# Nanobody mutations against ribosome-binding factor A

The target is ribosome-binding factor A, a bacterial protein.

Target sequence: MSARRAERVGEALREALAELLLREVKDPRVNSVTITSVRVTNDLGTAWVRFRCFGDNAAQERCLAGLRSAQRFLRGQLLRKLDLRRTPQLVFEIDHTLPEMERLSRALRDVTPED

Starting nanobody: QVQLQESGGGLVMTGGSLRLSCAVSGRTDDIYAIAWFRQAPGKEREFVSGMFWLIGWTYSADSVKDRFTISRDKTKNTVYLQMNSLKPEDTAVYYCAARLGSRPISRYAAEGYDYWGQGTQVTVSS

A model of the two together, with the target as the first chain:
Amino acid sequence: MSARRAERVGEALREALAELLLREVKDPRVNSVTITSVRVTNDLGTAWVRFRCFGDNAAQERCLAGLRSAQRFLRGQLLRKLDLRRTPQLVFEIDHTLPEMERLSRALRDVTPED
Amino acid sequence: QVQLQESGGGLVMTGGSLRLSCAVSGRTDDIYAIAWFRQAPGKEREFVSGMFWLIGWTYSADSVKDRFTISRDKTKNTVYLQMNSLKPEDTAVYYCAARLGSRPISRYAAEGYDYWGQGTQVTVSS
């Protein structure tokens, strides 16, 4: 499928996965998780799922372990509910972008007095 | 441009069933989601059930999820709302709506939908 279509599928999967995680996953490690992006390969083979949960780096690693332990269950739910030619394998990744943006924002404020 | 035309409304007794249809035409490749909304007299439009167009994933209001099912026929560009176990509280004008993009507006909010049909009346009598 085209790159534009793959991007739109990824956007929809992000919303669907967010709802699925909220309603169906009860692992305490997977608490307060935000799916920040989903990138899908053009052949629908893989969905790269970037996420962030509340807490420090150790909390992110625990959430990652919880998501990986739920991976087969989550893909099974997608198989039942999606209307795609192929259901992608889910690969979860911690999103480090937000903490880095906050550090940069604080550094810029410290260097640029407001007057 | 997207055009939506609802049909299948009518009068039905409490406990009965209806199937609504929404014929979708125009630039259907641009559609992100299709949803059903309803509006009872004197009330705001409320979300009923929706579907992500490209992936087929469905989502429904908790109040109807056990009784109403959204589906589609991919070959006819038609979306359906199967309504079972109807109650007088389900009496409303039912609208089909299309959303063209992923946006920060809730997919449960009418404001997130760009194109609307004319509506079809559903009346449930006791």
């Amino acid at each position: 499928m085209s790159a534009r279509r793959a991007e739109r599928v990824g956007e929809a999967l992000r919303e669907a996965l967010a709802e699925l995680l909220l309603r169906e996953v009860k692992d305490p490690r997977v608490n307060s998780v935000t799916i920040t992006s989903v990138r899908v390969t053009n052949d629908l083979g893989t969905a790269w799922v970037r996420f962030r949960c509340f807490g420090d780096n150790a909390a992110q690693e625990r959430c990652l372990a919880g998501l990986r332990s739920a991976q087969r269950f989550l893909r099974g739910q997608l198989l039942r509910k999606l209307d795609l030619r192929r259901t992608p394998q889910l690969v979860f990744e911690i999103d480090h972008t937000l903490p880095e943006m906050e550090r940069l924002s604080r550094a810029l404020r410290d260097v640029t007095p407001e007057d | 441009q997207v055009q939506l035309q609802e049909s299948g409304g009518g009068l039905v007794m409490t406990g009965g069933s209806l199937r609504l249809s929404c014929a979708v035409s125009g630039r259907t490749d641009d559609i992100y989601a299709i949803a059903w909304f309803r509006q009872a007299p004197g009330k705001e439009r409320e979300f009923v059930s929706g579907m992500f167009w490209l992936i087929g994933w469905t989502y429904s209001a908790d109040s109807v999820k056990d009784r109403f099912t959204i589906s589609r026929d991919k070959t006819k560009n038609t979306v359906y709302l199967q309504m079972n176990s109807l109650k007088p509280e389900d009496t409303a004008v039912y609208y089909c709506a299309a959303r063209l993009g992923s946006r920060p507006i809730s997919r449960y909010a009418a404001e997130g939908y760009d194109y609307w049909g004319q509506g079809t009346q559903v009346t449930v009598s006791s």

Every structure and every binding outcome below is a computed prediction read from a modelled interface; none was measured.

## F52S

Under the F52S mutation, interaction with the target was predicted to be favoured over the starting design. F52, in CDR2, had packed on A12, E15 and A16, along a helix of the target. S52 made only slight contact with A12 and E15. Nearby, the binder's Y32 side chain gained a hydrogen bond to the backbone of A12, and W57 gained packing and a hydrogen bond at E19. W57 lost its packing on L78, and S102 its hydrogen bond to E15. One inference is that a small polar residue suits this spot beside a charged glutamate better than a large greasy ring. F52S became the parent.

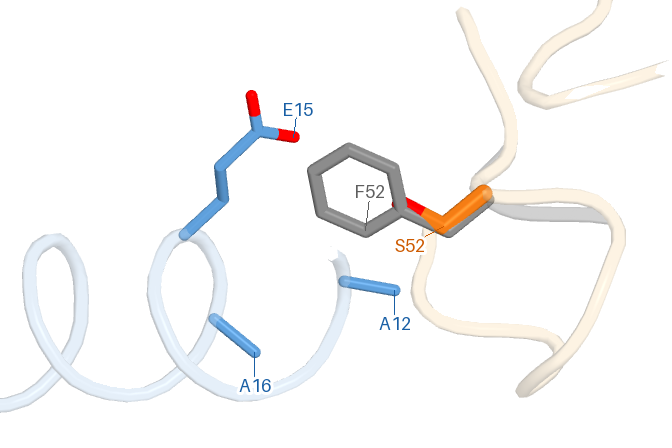
F52S, with the old side chain in gray, the new one in orange and target residues A12, E15 and A16 in blue. Here and below, any dashes link polar atoms that lie close in one sampled model; some don't hold up in repeat predictions, and the text doesn't count them.

## D30F + Y32T + G56Y

For D30F + Y32T + G56Y, binding to the target was predicted to be far lower than for the parent. In the parent, D30 in CDR1 formed a salt bridge with R4 and a backbone hydrogen bond to R8. Y32, also in CDR1, packed on E11, A12 and E15 and hydrogen-bonded to E15 and to the backbone of A12. G56 in CDR2 gave a backbone hydrogen bond to D83. The candidate had no reliable modelled pose, so its new contacts cannot be read. Threonine has no aromatic ring to replace tyrosine's packing, which may have contributed, but the three mutations were not separated. The parent stayed.

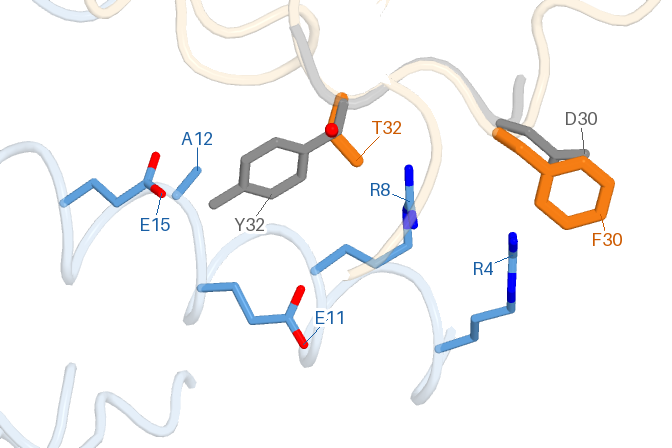
Y32T and D30F laid onto the earlier design's pose, with target residues R4, R8, E11, A12 and E15.

## Y32Q + I55V + R107P

Versus the parent, Y32Q + I55V + R107P was predicted to bind far worse. Q32 swapped tyrosine's contacts with E11, A12 and E15 for hydrogen bonds to R8, both side chain and backbone. V55, in CDR2, kept its backbone pairing with D83 and its packing on A12, L82 and L84, but lost V9 and L13. In CDR3, R107 had bridged E15 and E19; P107 held no steady contact. W57 also lost E19, and G56 its bond to D83, while Y59 gained contacts with E15 and A16, and K74 a salt bridge with D83. Proline carries no charge to pair with the two glutamates, a likely part of the loss, though the share of each mutation is unknown. The parent was unchanged.

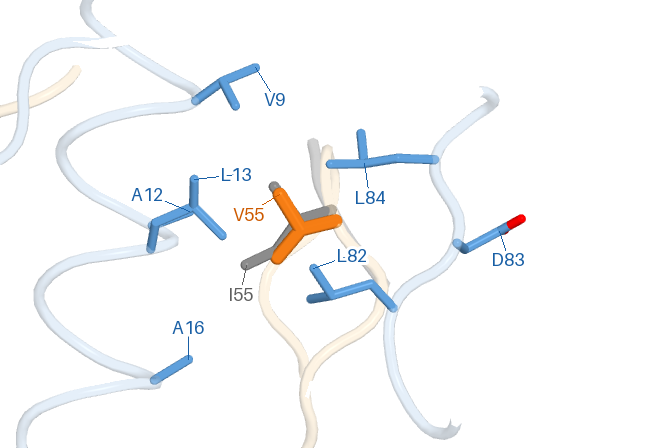
I55V, with target residues V9, A12, L13, A16, L82, D83 and L84.

## G101E

With G101E introduced, the predicted affinity of the binder for the target rose. G101, in CDR3, had no steady contact with the target. E101 formed salt bridges with R4 and R8, near the start of the target's first helix. There were costs: D30 lost its salt bridge with R4, W57 its hydrogen bond to E19, and R107 its bridge to E15. The probable reason for the net gain is charge, since a negative side chain now sat beside two positive ones. G101E was carried forward as the new parent, on top of S52.

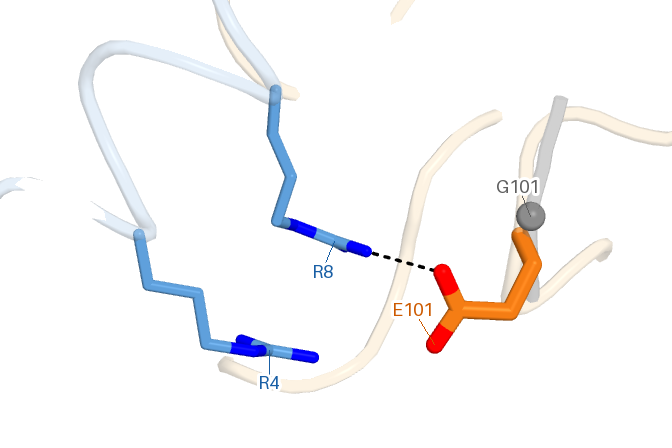
G101E, with target residues R4 and R8.

## D29S + S52Q + L100M

Under the D29S + S52Q + L100M mutations, interaction with the target was predicted to be about unaffected. D29, in CDR1, had only grazed R8, and S29 lost even that. Q52 reached further than serine, packing on A12 and hydrogen-bonding to E15 and to the backbone of A12. M100, in CDR3, kept the backbone hydrogen bond to R8 that L100 had made. R107 regained its bridge to E15, while I31 lost its backbone bond to R8. The contacts do not explain why the additions at position 52 brought no predicted benefit; effects of the three mutations may have cancelled. The parent was kept.

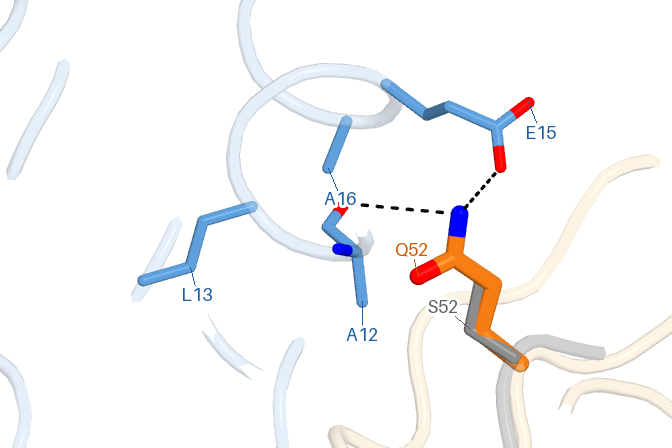
S52Q, with target residues A12, L13, E15 and A16.

## I31L

For I31L, binding to the target was predicted to hold about steady. I31 sits in CDR1 and touched the target through a backbone hydrogen bond to R8, which L31 preserved. E101 lost its salt bridge with R8 in this model, without a clear predicted penalty. Leucine and isoleucine are similar in size and equally greasy, which probably accounts for the small effect. The parent still carried I31.

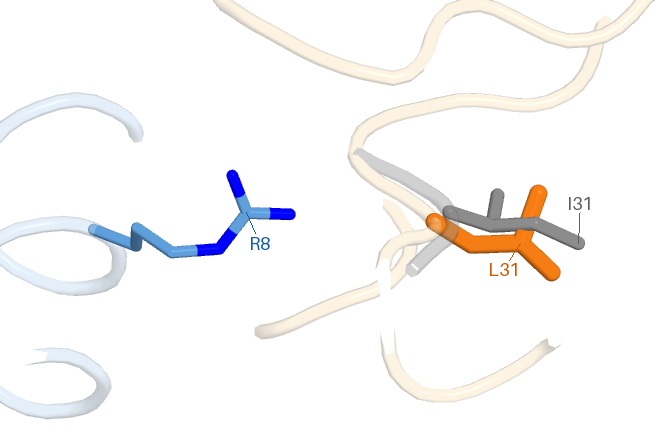
I31L, with target residue R8.

## A109S

Versus the parent, A109S was predicted to bind about equally well. A109 lies in CDR3 but had no steady contact with the target, and neither did S109. The only listed change was elsewhere, where I31 lost its backbone hydrogen bond to R8. A small residue replaced by another small one, away from the target, would be expected to matter little. The parent stayed in place.

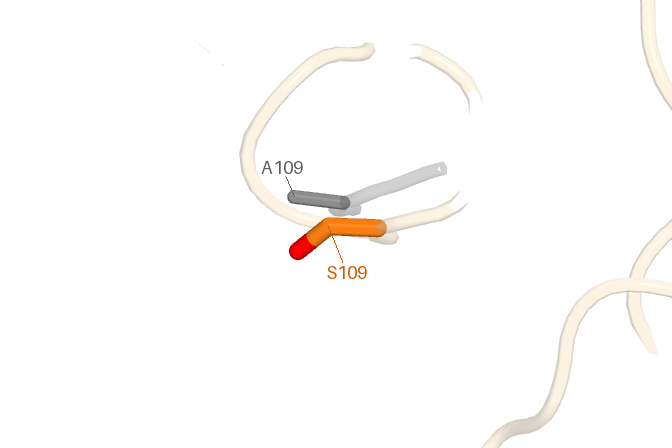
A109S, with no target residue close enough to be drawn.

## D29F + W57V + S102L

With D29F + W57V + S102L introduced, the predicted affinity of the binder for the target fell sharply. In the parent, W57 in CDR2 spread over E15, A16, E19 and L82. S102 in CDR3 packed on E11 and hydrogen-bonded to it, and D29 made only slight contact with R8. The candidate gave no dependable pose, so what F29, V57 and L102 did is unknown. Valine is much smaller than tryptophan and could hardly cover the same surface, a plausible reason, but the blame cannot be assigned within the trio. The parent did not change.

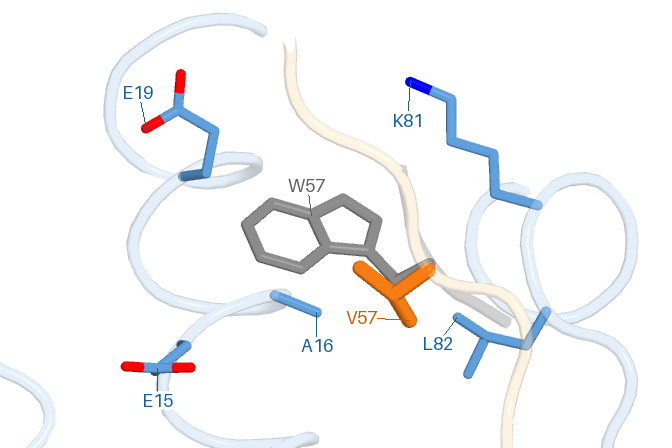
W57V laid onto the earlier design's pose, with target residues E15, A16, E19, K81 and L82.

## I31L + S52N + S102Y

Under the I31L + S52N + S102Y mutations, interaction with the target was predicted to be favoured over the parent. L31 again kept the backbone hydrogen bond to R8, and N52 touched A12 and E15 as lightly as serine had. The clearest change was in CDR3: S102 had contacted only E11, whereas Y102 packed on E11 and E15 and hydrogen-bonded to R14. R107 regained E15, while Y32 lost its packing on E15 and L54 its packing on V9. Tyrosine's larger ring may have helped by covering more of the helix. I31L alone had been predicted about neutral, but S52N and S102Y were not separated. All three mutations entered the new parent, alongside E101.

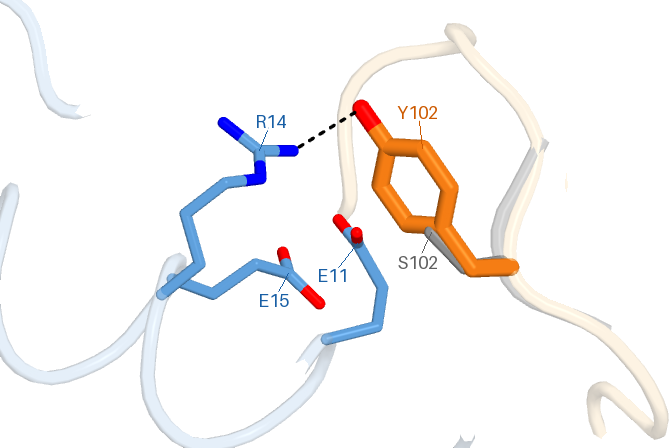
S102Y, with target residues E11, R14 and E15.

## I55V + W57I + L100D

For I55V + W57I + L100D, binding to the target was predicted to be far lower. I55 in the parent packed on A12, L13, L82 and L84 and paired backbone to backbone with D83. W57 covered E15, A16, E19 and L82, and L100 gave a backbone hydrogen bond to R8. No trustworthy pose came out for the candidate. Isoleucine lacks tryptophan's broad aromatic surface, which may be part of the cause, but the three effects cannot be told apart. The parent was retained.

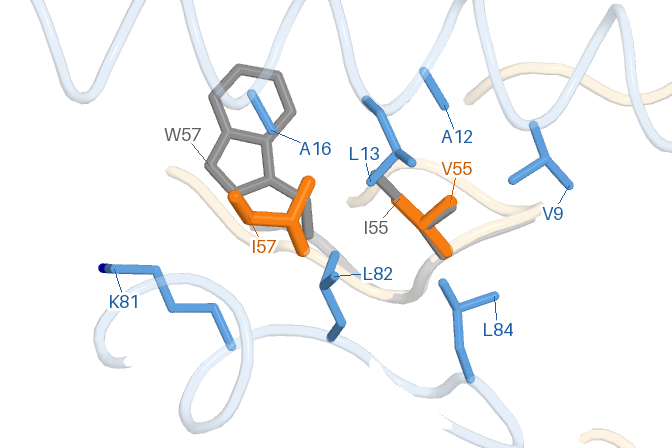
I55V and W57I, with target residues V9, A12, L13, A16, K81, L82 and L84.

## E101W

Versus the parent, E101W was predicted to bind worse. By this stage E101 was modelled in only light contact with R4 and R8, and W101 lightly touched R8 alone. Tryptophan has no negative charge to offer the two arginines, and that is the likeliest reason. With contacts this slight on both sides, the explanation is tentative. The parent kept E101.

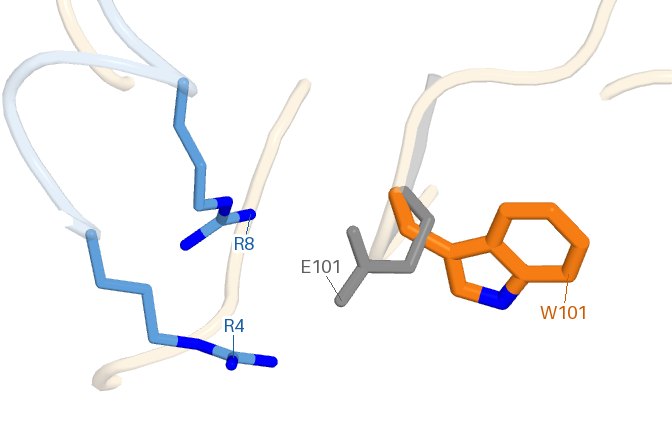
E101W, with target residues R4 and R8.

## I55Q + Y102R + R107S

With I55Q + Y102R + R107S introduced, the predicted affinity of the binder for the target fell by a large margin. I55 had packed among A12, L13, L82 and L84, Y102 had packed on E11 and E15 with a hydrogen bond to R14, and R107 had bridged E15 and E19. The candidate's pose was too uncertain to show any replacement contacts. Polar glutamine is a poor match for the mostly greasy surroundings of position 55, one possible reason among several, because all three mutations came together. The parent remained.

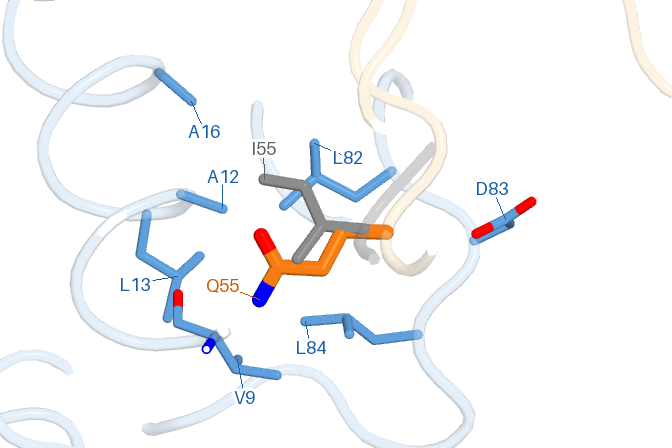
I55Q laid onto the earlier design's pose, with target residues V9, A12, L13, A16, L82, D83 and L84.

## L31W

Under the L31W mutation, interaction with the target was predicted to be strongly disfavoured. L31's backbone hydrogen bond to R8 disappeared, and W31 made only slight contact with that residue. D29 gained a backbone hydrogen bond to R5, Y32 gained packing on E15, and W57 gained L20. Against that, W57 lost E15, R107 lost its bridge to E15, and framework residue D62 lost its bridge to R23. This was a single mutation, so the predicted drop belongs to it; tryptophan's bulk is the probable cause. The parent kept L31.

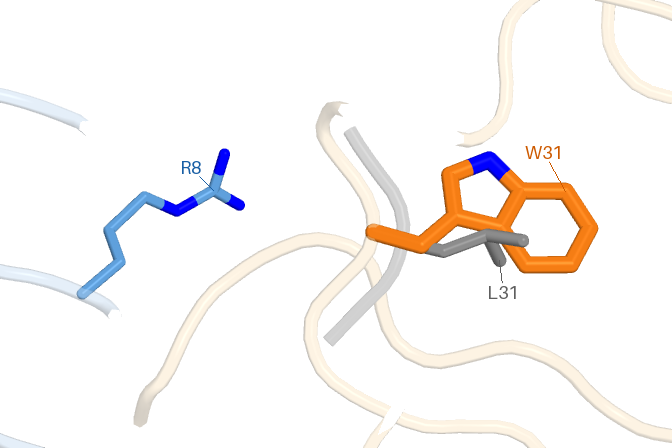
L31W, with target residue R8.

## D30S

For D30S, binding to the target was predicted to stay about steady. D30 in the parent contacted the target through a backbone hydrogen bond to R8, and S30 made the same bond. Because that contact does not use the side chain, losing aspartate's charge would be expected to cost little. The parent was left as it was.

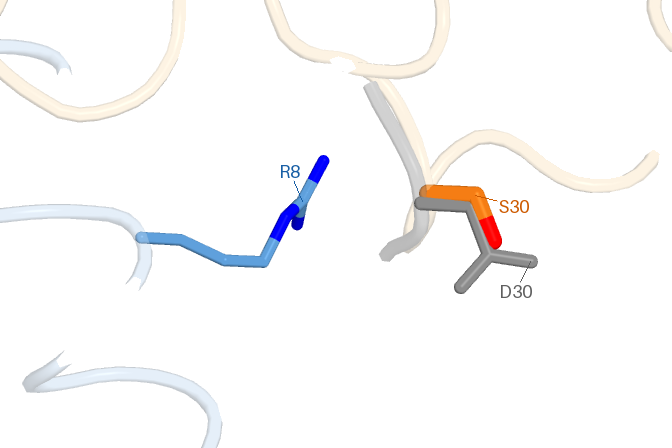
D30S, with target residue R8.

## Y102L

Versus the parent, Y102L was predicted to bind about equally well. L102 packed on R8 and E11, giving up tyrosine's packing on E15 and its hydrogen bond to R14. Y32 gained packing on R8 and L54 on V9, while L31 lost its backbone bond to R8. Leucine still offers a sizeable greasy surface, which may be enough here. The parent kept Y102.

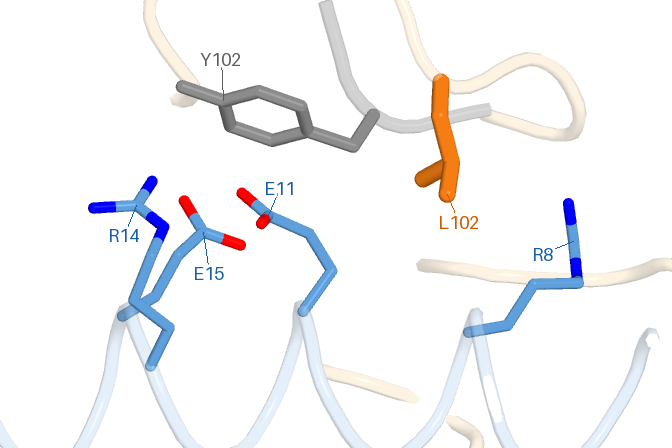
Y102L, with target residues R8, E11, R14 and E15.

## The best design

The best candidate was I31L + S52N + S102Y, built on the earlier G101E parent. Relative to the starting nanobody it carries I31L, F52N, G101E and S102Y, and its predicted binding is far better.

Final nanobody: QVQLQESGGGLVMTGGSLRLSCAVSGRTDDLYAIAWFRQAPGKEREFVSGMNWLIGWTYSADSVKDRFTISRDKTKNTVYLQMNSLKPEDTAVYYCAARLEYRPISRYAAEGYDYWGQGTQVTVSS

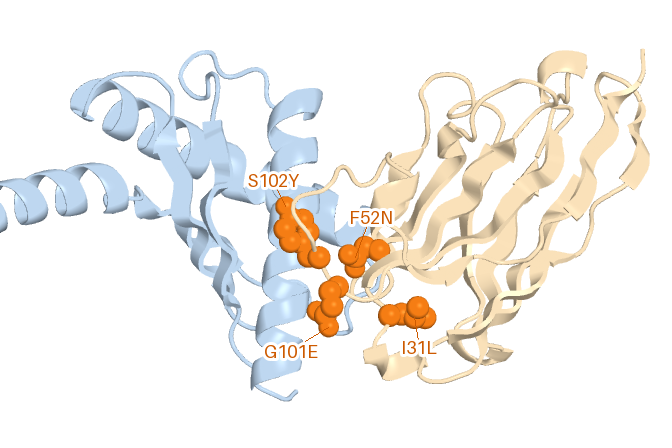
The whole final complex, with the target in pale blue, the binder in pale orange and the side chains that differ from the start as orange spheres.

## What this target wants from a binder

The predictions favor a binder that matches the target's charged helix and caps its greasy loop. Near R4 and R8, a negative side chain at position 101 is preferred: glutamate improved on glycine, and tryptophan was worse. Position 31 accepts isoleucine or leucine but not tryptophan. Position 30 tolerates serine, as its lasting contact comes from the backbone.

Along the helix, position 52 favors a small or polar side chain over phenylalanine; serine, asparagine and glutamine all appeared in candidates that held or gained. Position 102 accepts tyrosine or leucine, with tyrosine reaching E15 and R14 as well as E11. R107 faces E15 and E19, where a positive charge makes sense, and Y32 adds packing and hydrogen bonds at A12 and E15.

At the loop, I55 fills the greasy site around L82 and L84, and W57 lies across A16, E19 and L82. Replacements at 32, 55, 57 and 107 appeared only in combinations predicted to be far worse, so keeping the original residues is the cautious choice, not a proven requirement. What to avoid, on these predictions, is bulk at position 31 and loss of the negative charge at 101. Framework residue K65 sits near the like-charged R23 and was never varied, so it remains an open question.